# Comparing minibinder variants against KIN-14H

The target is the calponin-homology domain of the Arabidopsis thaliana kinesin-like protein KIN-14H.

Target sequence: DLRRYEAARWVRNTLGVVGGRDLPADPSEEDFRIALRSGILLCNVLNRVKPGAVPKVVEAPNDPLVNQDGAALSAFQYFENLRNFLVFVEEMGIPTFEVSDFEKGGKSARIVECVLALKSYRE

Starting binder: MSRLERQFADLLRVAKQMLLDYAAANPGPGNREEVEEAIAYLERRFPEYAAEVRARERRRARQ

All structures and binding effects here are computed predictions, untested by experiment.

## Round 1

If p.Arg3Leu/p.Leu12Ile/p.Tyr22Phe/p.Arg45Tyr were the only difference from the starting binder, would predicted binding remain the same? No, it would decrease, so the starting binder remains the parent sequence, the best design so far. Binder Arg3 and Arg45 form salt bridges with target Glu90 and Glu80, which neutral replacements cannot do. That may be why the variant finds no reliable placement.

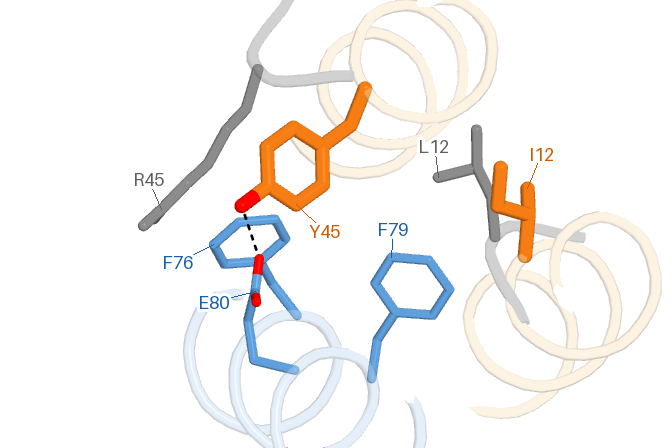
Binder p.Arg45Tyr/p.Leu12Ile near target Phe76, Phe79 and Glu80, with old side chains gray, new ones orange and target residues blue. Here and below, any dashes link polar atoms that lie close in one sampled model; the text follows the consensus of the predictions, so the two can differ.

## Round 2

Would p.Arg3Lys/p.Leu4Gly hurt the binder's modeled grip? Yes, it would weaken it. Both original residues touch target Glu90, whereas the variant's position is uncertain. Lysine keeps the charge, but glycine removes a packing side chain and may loosen the first helix.

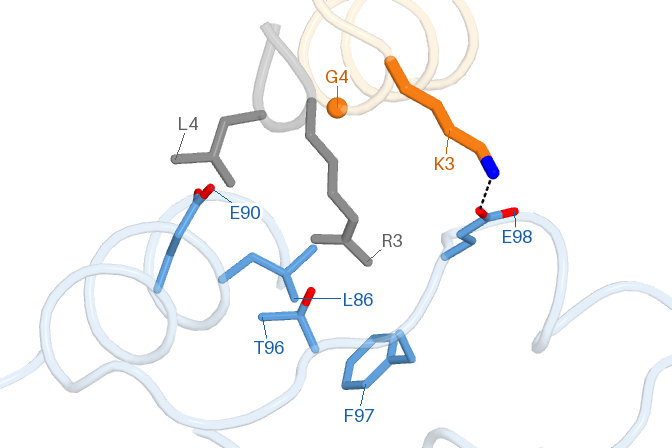
Binder p.Arg3Lys/p.Leu4Gly near target Leu86, Glu90 and Glu98.

## Round 3

Is it true that p.Gln7His/p.Ala38Trp would impair recognition? No, predicted recognition stays about level, and the parent sequence stands. Binder position 7 trades hydrogen bonds to the backbone of target Phe97 and Val99 for one to Glu98. Binder Trp38 adds packing against target Leu65 and Ala72, perhaps compensating.

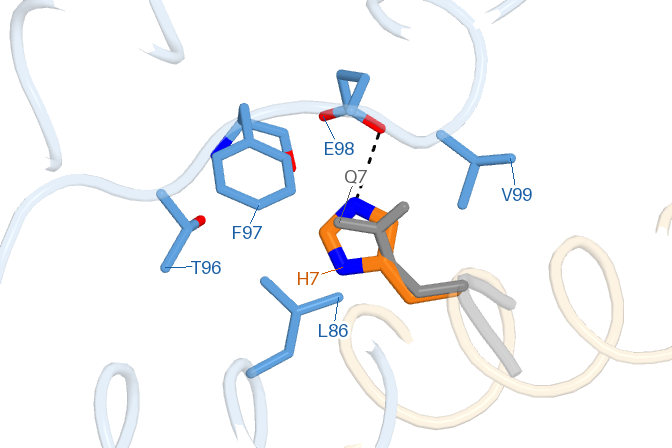
Binder p.Gln7His beside target Phe97, Glu98 and Val99.

## Round 4

Would p.Arg6His/p.Arg45Tyr be worth keeping? No, computed binding declines. The binder gives up the arginines that pair with target Glu98 and Glu80, and no convincing complex emerges. Lost charge pairing is a plausible cause.

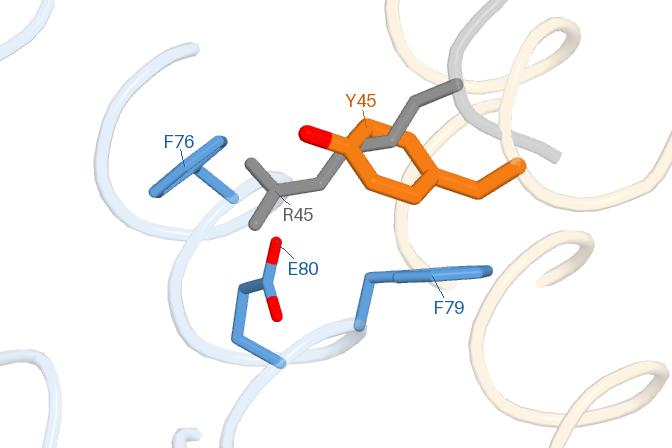
Binder p.Arg45Tyr, overlaid on the parent sequence's pose, near target Phe76, Phe79 and Glu80.

## Round 5

With only p.Val14Ile/p.Phe46Leu changed, would binding remain the same? Yes, roughly, in the prediction, and neither replacement is adopted. Binder Ile14 touches target Val99 instead of Tyr78, while Leu46 loses phenylalanine's contacts with target Phe79 and Arg83. New hydrogen bonds from binder Tyr41 and Tyr49 to target Glu80 may offset that loss.

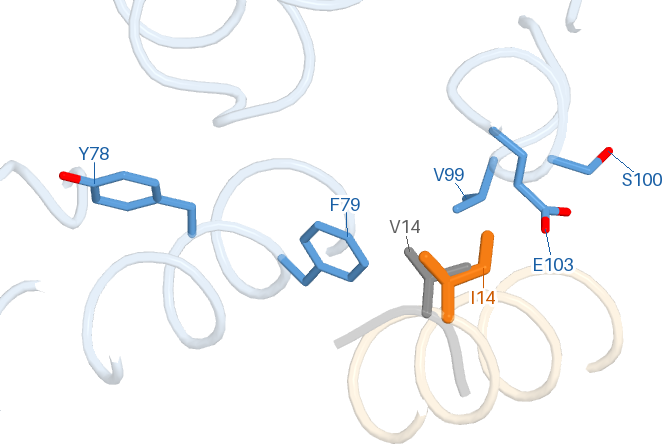
Binder p.Val14Ile among target Tyr78, Val99 and Glu103.

## Round 6

Would p.Asp10Glu/p.Phe46His loosen the binder's hold? No, it is predicted to tighten it, and both replacements enter the parent sequence. Binder Glu10 rests against target Val99 as aspartate does. Binder His46 lets go of target Arg83 but keeps Phe79 and hydrogen-bonds to Glu80. A polar ring may suit these aromatic and acidic neighbors, though its effect is not isolated.

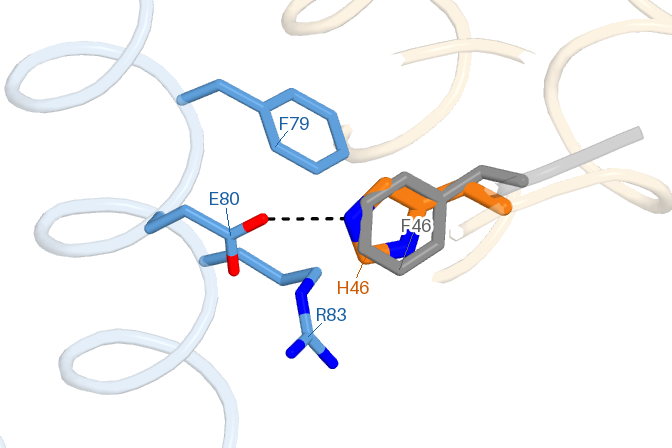
Binder p.Phe46His beside target Phe79, Glu80 and Arg83.

## Round 7

Is it true that p.Val14Ile/p.Tyr41His/p.Tyr49His/p.Ala61Arg would impair recognition? Yes, modeled recognition suffers. Binder Tyr41 and Tyr49 lie against target Phe76 and Phe79, which the smaller histidines only graze. That thinner packing may outweigh gains such as binder Ile14 reaching target Val99. Binder Arg61 makes no lasting contact.

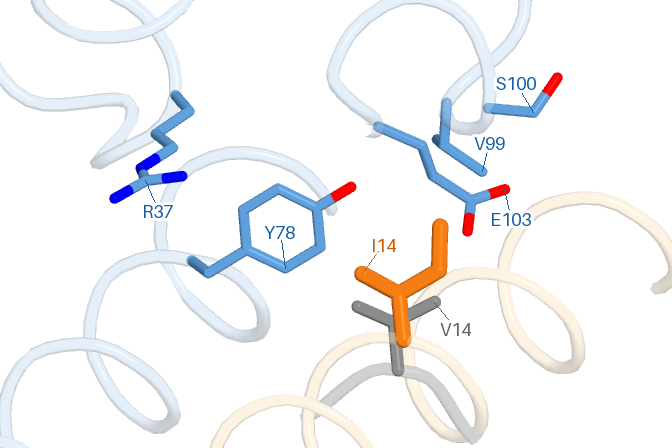
Binder p.Val14Ile near target Tyr78, Val99 and Glu103.

## Round 8

Would p.Tyr22Ile/p.Arg45Tyr be worth adopting? No, predicted binding falls sharply. In the parent sequence, Tyr22 touches target Ala71 and Arg45 pairs with target Glu80; the variant cannot be placed reliably. Every variant carrying p.Arg45Tyr has fared poorly, suggesting that the salt bridge matters, although other replacements always accompany it.

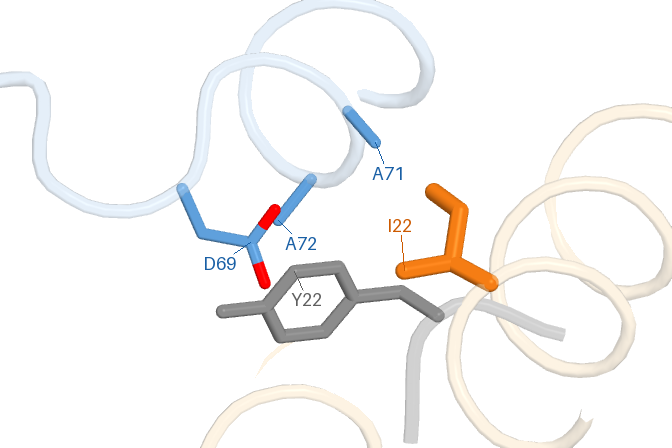
Binder p.Tyr22Ile near target Asp69, Ala71 and Ala72.

## Round 9

If p.Gln7Arg/p.Tyr49Ile were the only difference, would predicted binding stay the same? No, it would increase, and both carry forward. Binder Arg7 bonds to the target backbone at Phe97 instead of Val99, adding a salt bridge to Glu90 and a hydrogen bond to Thr96. Its long, charged side chain seems well suited here, taking over contacts from binder Arg3. Binder position 49 shifts from target Phe79 to Arg83 and may also contribute.

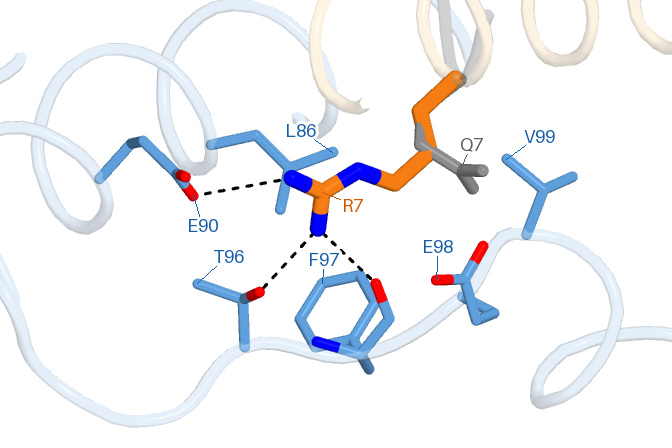
Binder p.Gln7Arg among target Glu90, Thr96, Phe97 and Val99.

## Round 10

Would p.Ala9Val/p.Tyr41His hurt the binder's grip? No, the computed grip improves, and both join the parent sequence. Binder position 9 has no steady partner before or after, and His41 retains tyrosine's contact with target Phe76. Binder Arg6 even loses its salt bridge to target Glu98, so the contacts do not explain the gain.

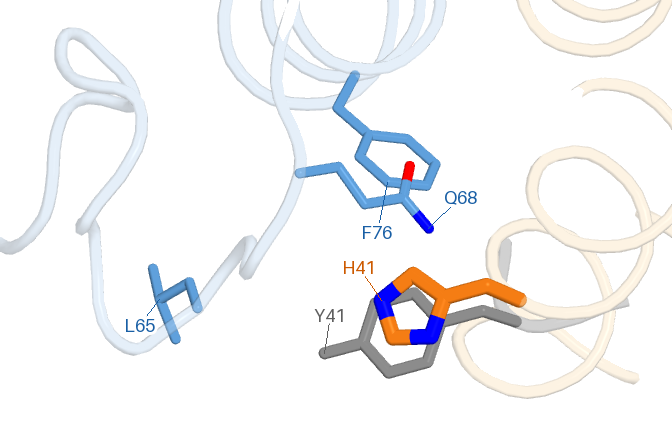
Binder p.Tyr41His near target Leu65, Gln68 and Phe76.

## Round 11

Is it true that p.Ala15Tyr/p.His41Lys would impair recognition? Yes, the predicted damage is large. Binder Ala15 touches only target Tyr78, while tyrosine also reaches Arg37, Ala75, Phe79 and Leu82. Its bulk may disturb the surrounding fit, since binder Leu11 loses target Tyr78. Binder Lys41 still meets target Phe76 but could share the blame.

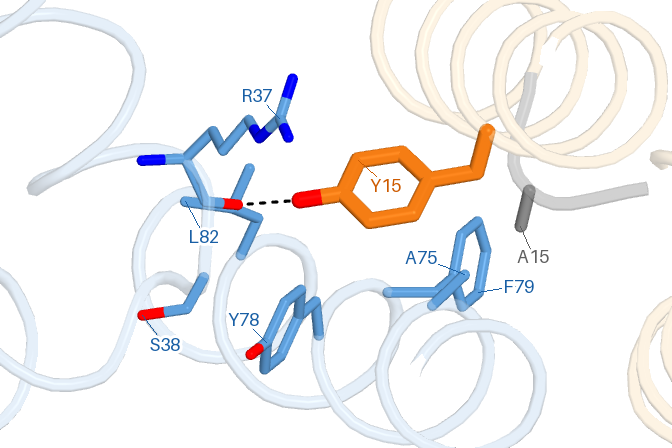
Binder p.Ala15Tyr among target Arg37, Ala75, Tyr78, Phe79 and Leu82.

## Round 12

Would p.Arg13Ala/p.Tyr22Asp/p.Ala23Leu/p.Glu33Arg be worth keeping? Yes, modeled binding improves, and all four are retained. Binder Asp22 touches target Ala71 as tyrosine does, and the other three positions have no stable contact either way. Elsewhere, binder Arg6 regains target Glu98 and binder Glu34 no longer sits near target Asp69, although binder Glu10 approaches the similarly charged target Glu98. Better overall charge balance is a tentative explanation.

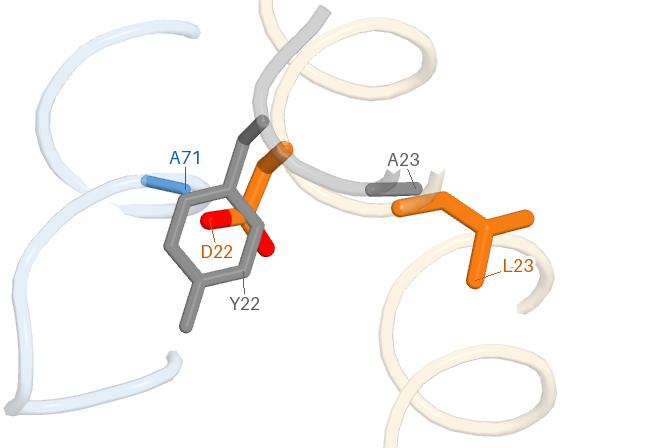
Binder p.Tyr22Asp/p.Ala23Leu near target Ala71.

## Round 13

With p.Leu19Lys/p.Leu42Phe as the only change, would predicted binding hold steady? No, it would drop steeply, leaving no dependable bound arrangement. Binder Leu19 covers target Ala71, Ala72 and Ala75, while binder Leu42 meets target Phe76 and Phe79. Lysine probably puts charge on a nonpolar patch, and phenylalanine may crowd the target's rings.

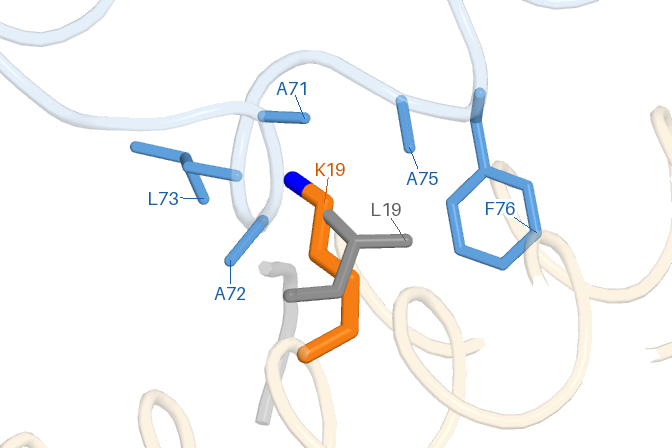
Binder p.Leu19Lys beside target Ala71, Ala72 and Ala75.

## Round 14

Would p.Arg3Lys/p.Phe8Tyr weaken the binder's hold? Yes, weaker binding is expected. In the current parent sequence, Arg3 engages target Glu90, Thr96 and Glu98; lysine sustains none of these contacts. Binder Tyr8 preserves the packing against target Arg83 and Val87, making position 3 the likelier cause.

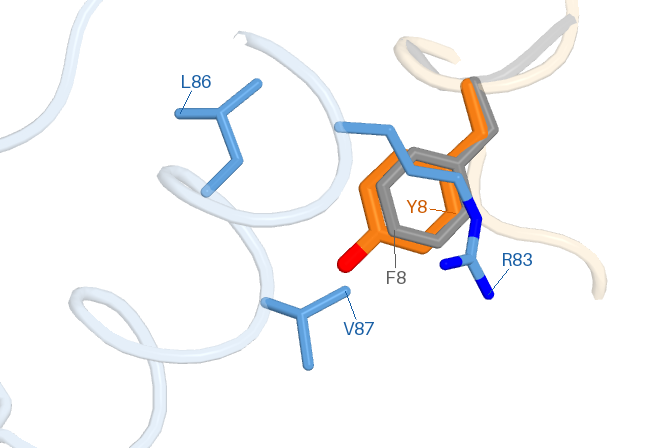
Binder p.Phe8Tyr beside target Arg83, Leu86 and Val87.

## Round 15

Is it true that p.Arg7Lys/p.Ile49Arg would impair recognition? Yes, computed recognition worsens. Binder Lys7 keeps arginine's polar partners and pairs with target Glu98, but loses packing against Leu86, Glu98 and Val99. Binder Ile49 only brushes the target, whereas Arg49 brings positive charge near target Arg83. Either change could be costly.

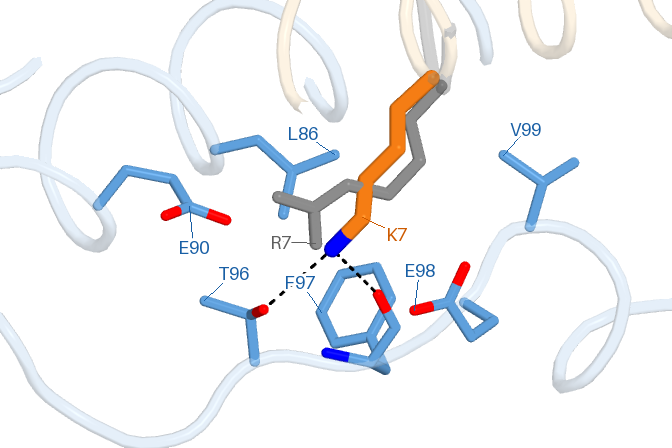
Binder p.Arg7Lys among target Leu86, Glu90, Glu98 and Val99.

## Round 16

Would p.Arg7Gln/p.His46Leu deserve a place? No, predicted binding declines greatly. Binder Gln7 retains target Leu86 and Phe97 but loses arginine's other contacts, including the Glu90 salt bridge. Binder Leu46 gives up histidine's hold on target Phe79, Glu80 and Arg83. Weakening two separate anchors probably accounts for the size of the drop.

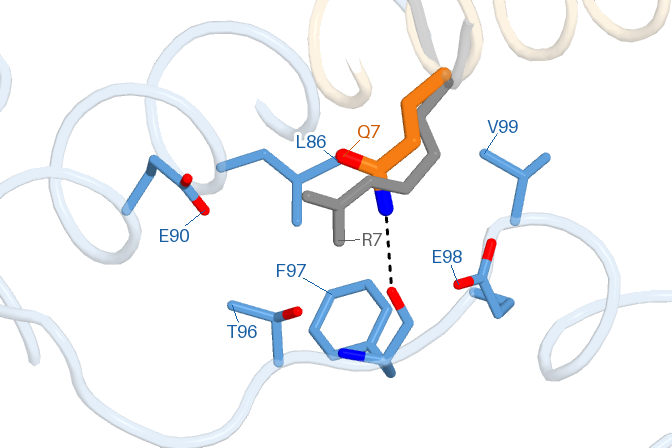
Binder p.Arg7Gln near target Leu86, Glu90 and Phe97.

## Round 17

If only p.Phe8Lys/p.Leu11Ile changed, would modeled binding remain the same? No, it would be far weaker, with no trustworthy placement on the target. Binder Phe8 lies against target Arg83 and Val87, and binder Leu11 nestles among target Tyr78, Phe79, Leu82, Arg83 and Val99. Lysine may repel Arg83, and isoleucine's different branching may fit poorly.

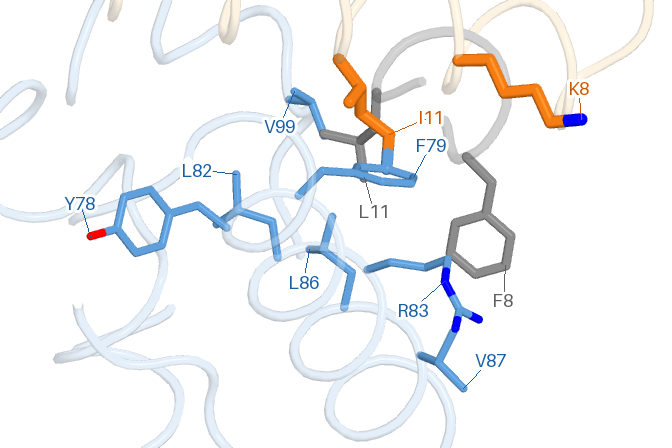
Binder p.Phe8Lys/p.Leu11Ile among target Tyr78, Phe79, Leu82, Arg83 and Val87.

## What this target wants from a binder

The best design comes from round 12 and includes the replacements from rounds 6, 9 and 10. It ranks far above the start in predicted binding, with a confidently modeled interface.

Final binder: MSRLERRFVELLAVAKQMLLDDLAANPGPGNRREVEEAIAHLERRHPEIAAEVRARERRRARQ

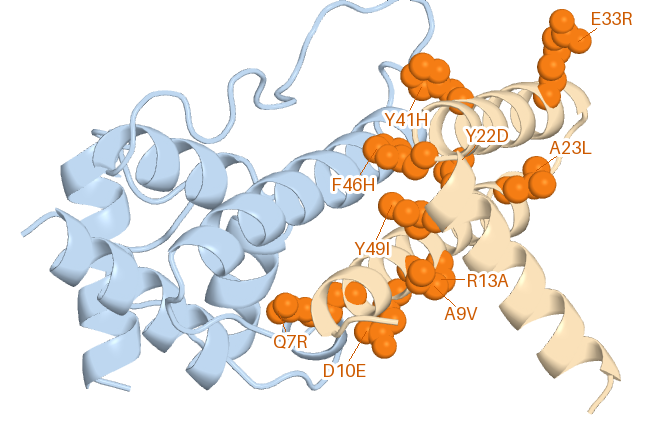
The final complex, with the target pale blue, the binder pale orange and side chains that differ from the start as orange spheres.

The predictions favor a nonpolar face on the binder's first helix, where Leu4, Phe8, Leu11, Leu12, Val14, Met18 and Leu19 cover the target's helical surface. Beside it, they favor arginines at binder positions 3, 6 and 7, facing target Glu90 and the loop from Thr96 to Glu98. A second patch uses binder His41 and Leu42 for packing around target Phe76 and Phe79, with binder Arg45 and His46 offering charge and hydrogen bonding to target Glu80.

The models argue against bulk at binder position 15, lysine at 3, 7, 8 or 19, arginine at 49, and losing the charge at 45. Because every round combines replacements, each single-position preference remains an inference.